User: A phenylalanine sits in a loop of my target, a co-chaperone DjlA N-terminal domain-containing protein from Alphaproteobacteria. What would a nanobody need to bind around it?

Target: MIVFDKLSLRQKTVLLALAKRMMIADSKVVIEEDALFGMLHAELGTNISTPTQDVFGEIDVSVFDDAHSQVVLILTLATMAFVDDNFHPNESSVLMKVTEQVNFSASDIAAVMDLAERQGRLIKDTESLFTRMSTR

Starting nanobody: QVQLVESGGGLVQAGGSLRLSCAASGSIFSFLAMGWYRQAPGKERELVAAILPSGRLIYYADSVKGRFTISRDNAKNTVYLQMNSLKPEDTAVYYCAANNFVTLGFYWGQGTQVTVSS

Predicted complex (target, then binder):
Amino acid sequence: MIVFDKLSLRQKTVLLALAKRMMIADSKVVIEEDALFGMLHAELGTNISTPTQDVFGEIDVSVFDDAHSQVVLILTLATMAFVDDNFHPNESSVLMKVTEQVNFSASDIAAVMDLAERQGRLIKDTESLFTRMSTR
Amino acid sequence: QVQLVESGGGLVQAGGSLRLSCAASGSIFSFLAMGWYRQAPGKERELVAAILPSGRLIYYADSVKGRFTISRDNAKNTVYLQMNSLKPEDTAVYYCAANNFVTLGFYWGQGTQVTVSS
């Protein structure tokens, strides 16, 4: 489970804006993505606002200025992308641009992306189990 | 690189109308989300309206809803802001902005003055 408690208010706000931008760029609403976004918002705090004006405006990813916040950023966005089986180029390009702006080695990025894929698969498998059990 | 050039600003009486235009240079206009900001003297810049590359609307400020309409013409690489029922409080420098969600590139125009006299 990703722990968001060490993020600053500004980092939480920017993270939620980037997540919403990925959803808008997808141009589709996938129930799994919406549920995961809702869980993200609840974990960050209900007092965190993402008005649409913040989603459109200039986003400064340099606010994620330490290794912990950078891992949280990439892991969160990548997990959301892996939950959506219809991964769009716009979602991929946002994530790629974000990873380009952090100073991680190629092996560190690969480790984060592998963990995100495993988390995404776990989330999907958990939902499938509940769906199967609710039809019994 | 994207260059944005606004036009259509000027002096208008309250209740009047203006149409702002923003021409984008470069081949990537069809990929850009476009928006209009304004900044009155002594105030912070605020987003007024925004529109996706597809033409789907994503934002209007509450203060302009029902009076302003954002639109785009991808064939002309141009975004418009139709401003109706203008009020003195709409007086500001209006800035065109472009957002490339793919590259995170954000581009500003130079601004055009709109002055609404009572």

Model: That residue is the target's Phe56, numbering each chain sequentially rather than by an antibody scheme. All structures and binding effects here are computed, not measured in a laboratory. The starting nanobody, which has no reliable predicted placement on the target, is the current lead until something beats it.

User: For the first round, say whether G35A+F101Y+V102D+F106E hurts or helps binding.

Model: It hurts, by prediction. The changes add a methyl group in CDR1, and a hydroxyl and two negative charges in CDR3. Neither design docks convincingly, so contacts cannot explain the drop.

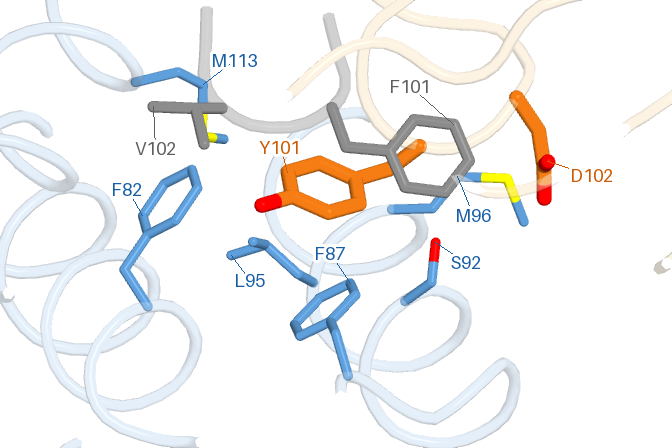
F101Y+V102D near target Phe82, Phe87 and Leu95, with the old binder laid onto the new pose, old side chains gray, new ones orange and target residues blue. Here and below, any dashes link polar atoms that lie close in one sampled model; the discussion ignores those that don't recur across predictions.

User: Is V102R harmful or helpful?

Model: Helpful, the prediction suggests. With arginine replacing valine in CDR3, the binder finds a credible position, and its Arg102 forms a backbone-to-backbone hydrogen bond with target Val94. That bond doesn't use the charged side chain, so why arginine helps is unclear. This becomes the current lead.

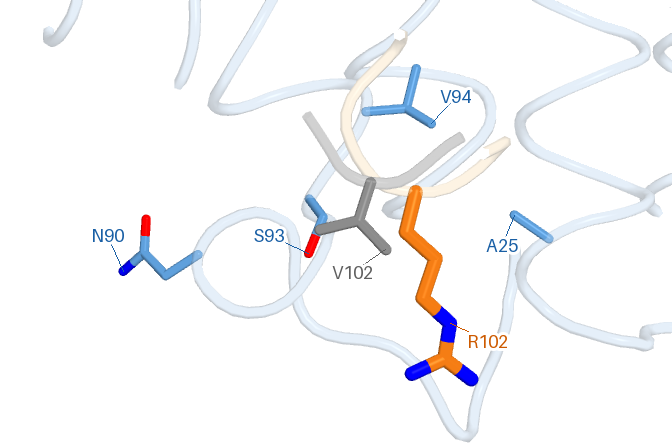
V102R beside target Asn90, Ser93 and Val94.

User: Does N99D make the binder less effective?

Model: Yes, it is predicted to be far less effective. In CDR3, Asn99 hydrogen-bonds to target Arg21 and to the backbone of target Phe56, while also resting against that phenylalanine. Aspartate looks like a natural partner for arginine, yet the variant has no dependable placement. The contacts don't reveal why, and the lead stays.

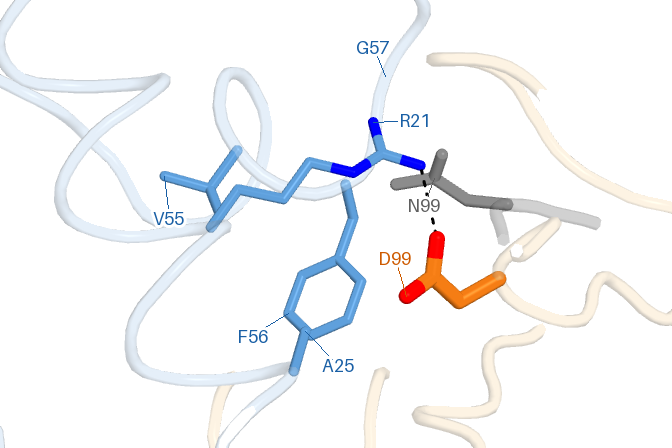
N99D near target Arg21, Phe56 and Gly57.

User: If the binder carried N99D+L104S, would binding get stronger?

Model: Yes, it is expected to get stronger. Binder Asp99 now forms a salt bridge with target Arg21, stays against Phe56, and bonds to the backbone of Gly57 instead of Phe56. Further along CDR3, Leu104's contact with target Leu18 gives way to Ser104 lying against target Ser93 and Lys97, bonding to Ser93 through both backbone and hydroxyl. Binder Arg102 moves its backbone bond from target Val94 to Ser93, and binder Leu52 leaves target Ile24.

Since N99D alone fares badly, L104S makes the difference in this pairing, perhaps by seating the loop so the salt bridge can form. Both changes are carried forward.

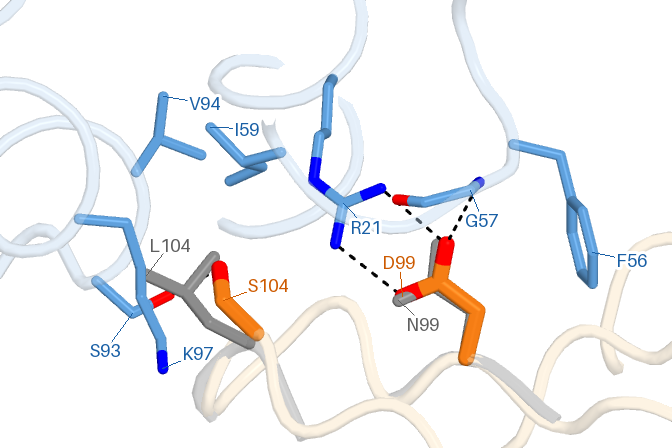
N99D+L104S with target Arg21, Phe56, Ser93 and Lys97, the old binder laid onto the new pose.

User: Is binding gained or reduced with G35N+Y59R+D99G+F106Y?

Model: Greatly reduced, in the prediction, and no clear docking remains. In the current lead, binder Gly35 grazes target Phe56, binder Tyr59 meets target Thr52 and Gln53, and binder Phe106 covers the target loop from Phe56 to Glu58. Glycine at 99 cannot make the salt bridge, a plausible cost, but any of these changes could contribute.

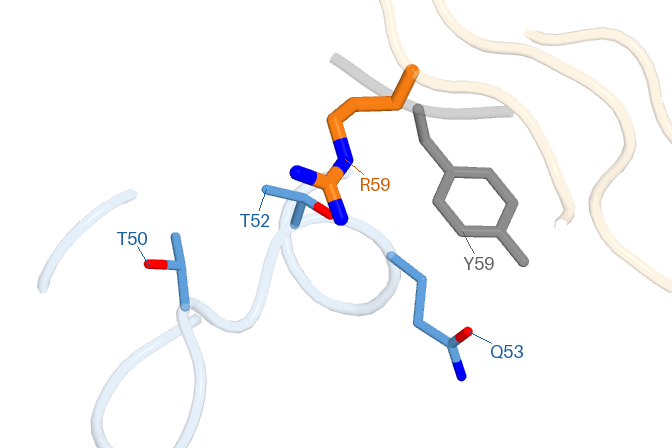
Y59R near target Thr52 and Gln53, the variant laid onto the earlier pose.

User: Should I worry about I28T+D99N+F101L+S104L?

Model: Yes, binding is predicted to worsen sharply. Binder Phe101 nestles among target Arg21, Ile24, Ala25 and Val55, whereas the smaller leucine reaches only Ala25. Binder Asn99 offers target Arg21 a hydrogen bond in place of the salt bridge, and binder Leu104 touches target Val94 and Lys97 without bonding to Ser93. Binder position 28 makes no lasting contact either way, while Leu52 regains target Ile24. The losses cannot be weighed separately.

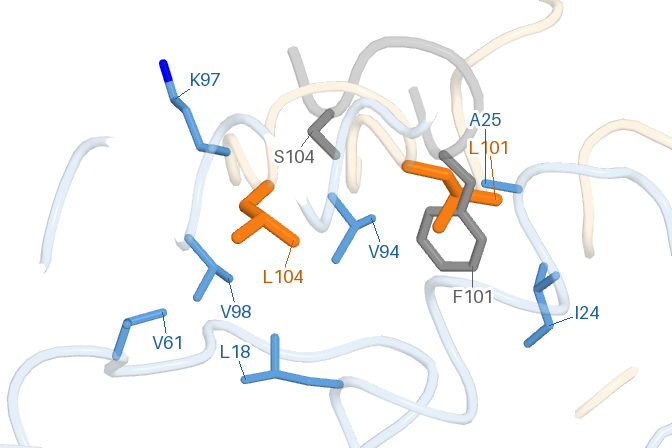
F101L+S104L with target Ile24, Ala25, Val94 and Lys97.

User: Does R102N+T103S hurt or help?

Model: It hurts predicted binding badly. Binder Arg102 bonds to target Ser93 through its backbone, and binder Thr103 only brushes target Ser93 and Lys97, yet the variant cannot be placed reliably. Such light contacts don't explain so large a loss, though these residues may support CDR3's shape.

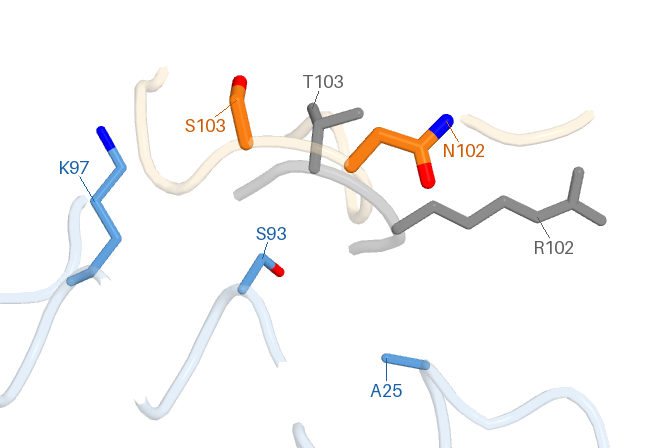
R102N+T103S near target Ser93 and Lys97, the variant laid onto the earlier pose.

User: Is Y59G+A97K+N100K+F101Y harmful or helpful?

Model: Very harmful, according to the prediction, which finds no trustworthy arrangement. Glycine removes the CDR2 tyrosine that hydrogen-bonds to target Gln53. Long, positive lysines replace binder Ala97, which sits against target Phe56, and binder Asn100, which skims target Arg21. Crowding and charge repulsion are both plausible, but the ring at binder position 101 changes too, so no single cause stands out.

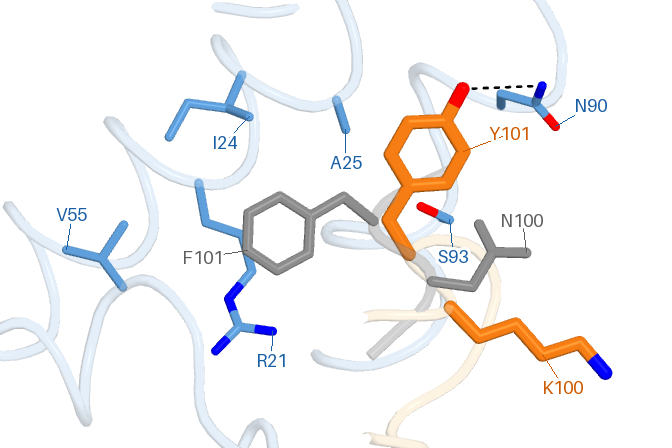
N100K+F101Y near target Arg21, Ile24, Ala25 and Val55.

User: Does F31N+I58L+Y59F+G105S leave the binder less effective?

Model: No, it is modelled as more effective. In CDR2, Ile58 leans on target Phe56, whereas Leu58 lies against target Thr52 and Val55 and bonds to Thr52 through its own backbone. Binder Phe59 keeps the tyrosine's packing with target Thr52 and Gln53 without the hydrogen bond, and binder Leu52 returns to target Ile24.

Binder positions 31 and 105 have no stable contacts before or after. A closer CDR2 fit is a reasonable inference, but the credit belongs to the set, and all four changes enter the current lead.

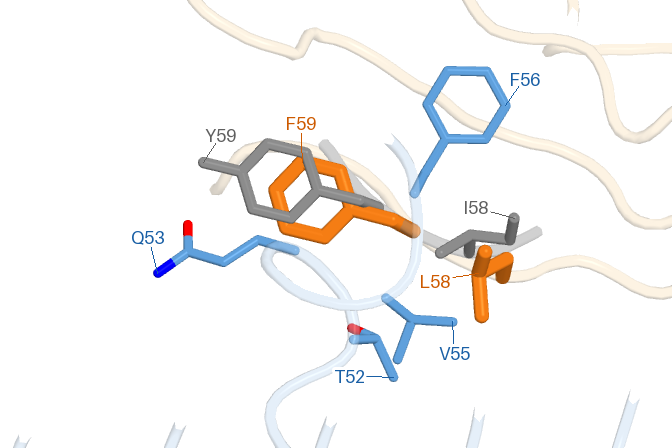
I58L+Y59F with target Thr52, Gln53, Val55 and Phe56.

User: Would binding get stronger with D99R+R102I?

Model: No, it is expected to weaken greatly. Binder Arg99 still touches target Phe56 and bonds to that loop's backbone, but it puts a positive charge beside target Arg21, probably turning attraction into repulsion. Binder Ile102 rests on target Asn90 instead of bonding to Ser93. The binder also loses Ser104's side-chain bond to target Ser93, along with Leu58's bond to target Thr52 and contact with Val55. Either change may contribute.

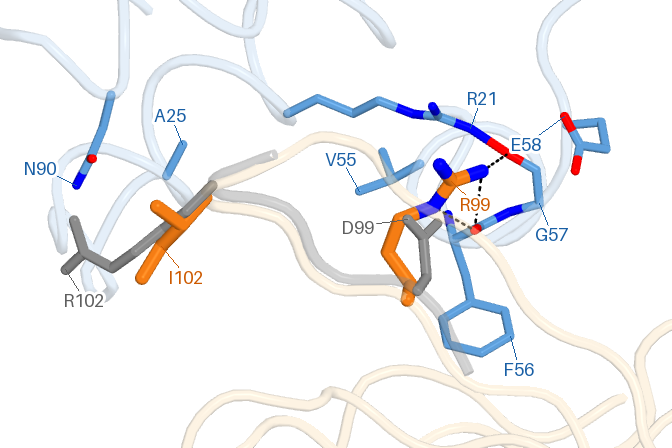
D99R+R102I with target Arg21, Phe56, Gly57 and Asn90.

User: Is binding gained or reduced with P53S?

Model: Neither; predicted binding is about the same. This CDR2 position makes no persistent target contact as proline or serine, which may explain the tolerance. The current lead keeps proline.

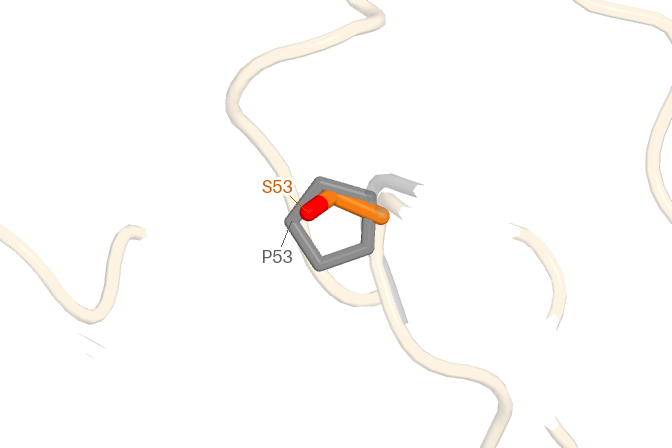
P53S, with no target residue close enough to draw.

User: Is N100D+S104L anything to worry about?

Model: Yes, binding is predicted to worsen. Binder Asp100 loses the asparagine's faint contact with target Arg21, so its charge finds no steady partner. Binder Leu104 meets target Leu18 and Lys97 but gives up the bonds to Ser93. Binder Arg102 now rests against that serine without bonding, and binder Leu58 loses its bond to target Thr52. This round cannot separate the two changes.

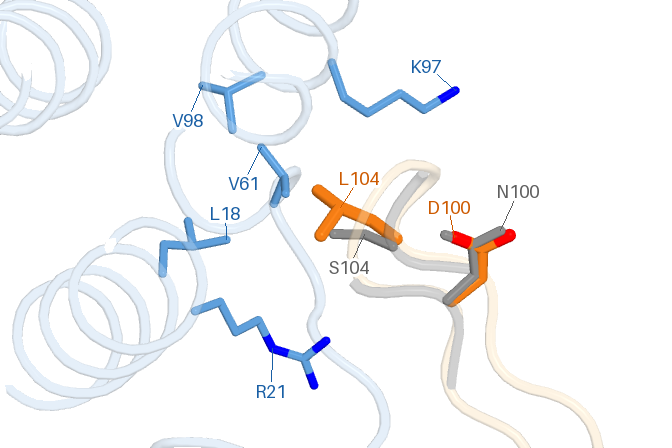
N100D+S104L with target Leu18, Arg21 and Lys97, the old binder laid onto the new pose.

User: Say whether F101Y hurts or helps.

Model: It hurts, as computed. Binder Tyr101 stays against target Arg21, Ile24 and Ala25, but trades packing with Val55 for a hydrogen bond to its backbone. The backbone bond that the current lead's Phe101 makes to target Ser93 also disappears, although binder Ser104 gains a bond to target Val94's backbone. The hydroxyl may nudge the ring out of a snug, largely nonpolar seat, costing more than the new bonds return.

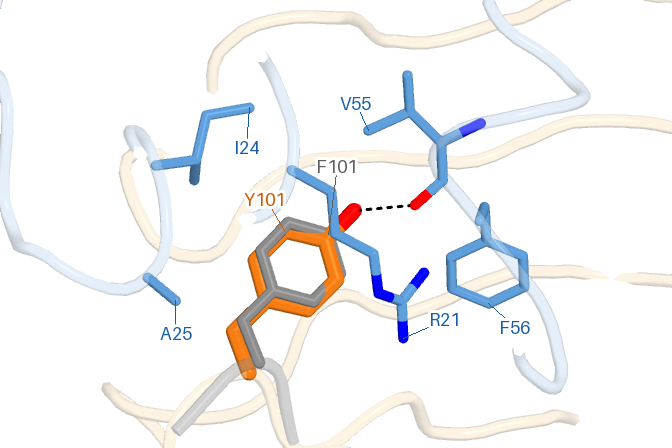
F101Y among target Arg21, Ile24, Ala25 and Val55.

User: Is D99N+R102G+T103V+F106Y harmful or helpful?

Model: Strongly harmful, the prediction indicates, with no convincing placement left. The binder loses the charge that pairs with target Arg21, gains a flexible glycine where its backbone bonds to target Ser93, drops the hydroxyl at 103, and adds one to the ring covering the target's Phe56 loop. Lost attraction and a looser CDR3 are possible causes, neither isolated here.

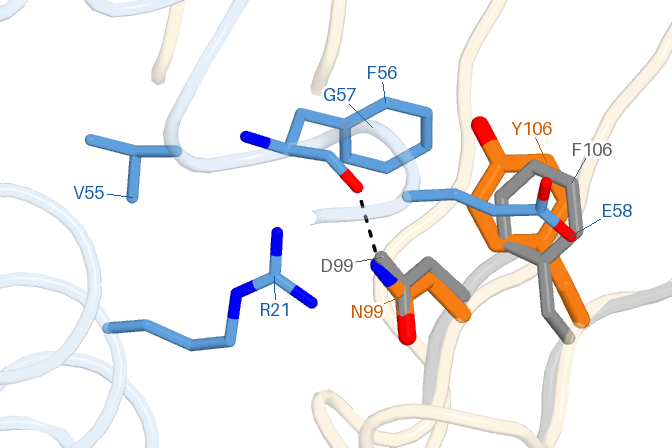
D99N+F106Y near target Arg21, Phe56, Gly57 and Glu58.

User: Does D99S+F101Y make the binder less effective?

Model: Yes, far less effective in the prediction. Binder Ser99 touches target Phe56 and bonds to its backbone, but cannot form the salt bridge. Binder Tyr101 and Ser104 again bond to the backbones of target Val55 and Val94, respectively, while the ring now loses target Arg21 too. The drop exceeds that for F101Y alone, suggesting that Asp99's charge matters in this lead.

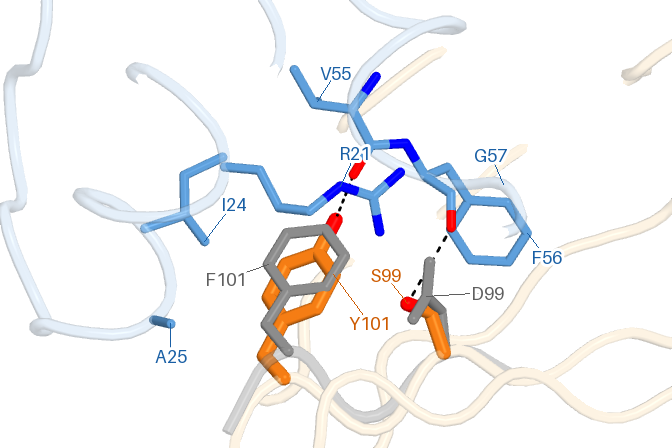
D99S+F101Y with target Arg21, Ile24, Val55 and Phe56.

User: If the binder carried S104L alone, would binding get stronger?

Model: No, it is expected to weaken instead. Binder Leu104 reaches target Leu18 and keeps Lys97, but loses the serine's hydrogen bonds to target Ser93. The backbone bonds from binder Arg102 to target Ser93 and from binder Leu58 to target Thr52 also vanish. A small polar residue here seems to position more of the interface than its own patch, so serine stays.

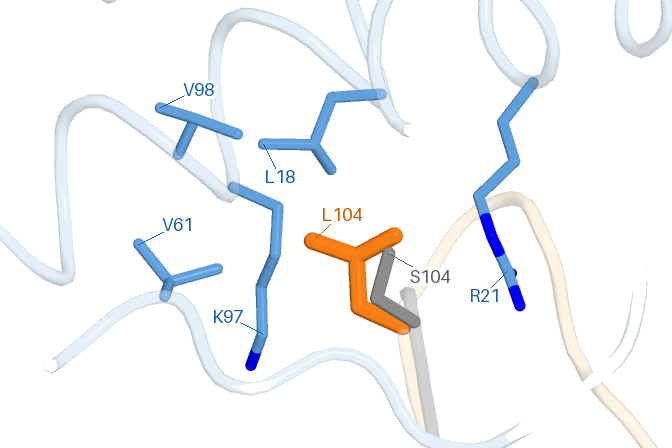
S104L with target Leu18 and Lys97, the old binder laid onto the new pose.

User: Which design comes out best overall?

Model: The one carrying F31N+I58L+Y59F+N99D+V102R+L104S+G105S. It is predicted to bind far better than the start, with moderate confidence in the modelled interface.

Its sequence: QVQLVESGGGLVQAGGSLRLSCAASGSIFSNLAMGWYRQAPGKERELVAAILPSGRLLFYADSVKGRFTISRDNAKNTVYLQMNSLKPEDTAVYYCAADNFRTSSFYWGQGTQVTVSS

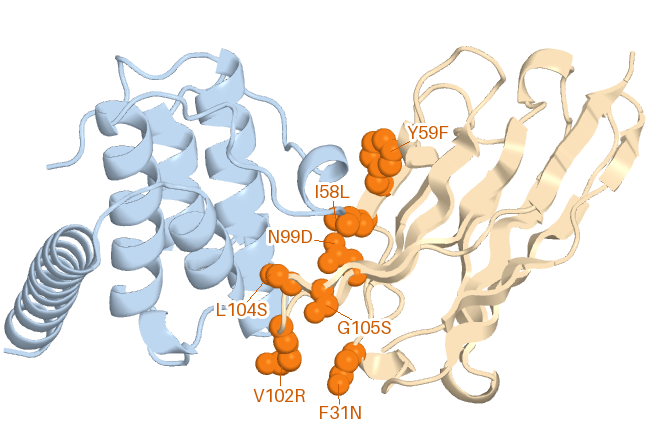
The final complex, with the target pale blue, the binder pale orange and side chains that differ from the start as orange spheres.

User: What does this target want from a binder?

Model: The predictions favor surrounding target Phe56 with small, nonpolar and aromatic side chains: binder Ala33, Tyr37, Leu47, Ala50, Ala97 and Phe106, although none is tested alone. In CDR3 they favor a negative Asp99 facing target Arg21, provided the small, polar Ser104 is there to engage target Ser93. They also prefer a plain phenyl ring at binder position 101, against target Ile24, Ala25 and Val55, and arginine at binder position 102, whose visible contribution is through its backbone. In CDR2, nonpolar Leu58 and Phe59 cover the area around target Thr52, though they are supported only as part of a set.

The predictions disfavor leucine at binder position 104, tyrosine at 101 and, once the salt bridge exists, every tried combination that removes or reverses the charge at 99.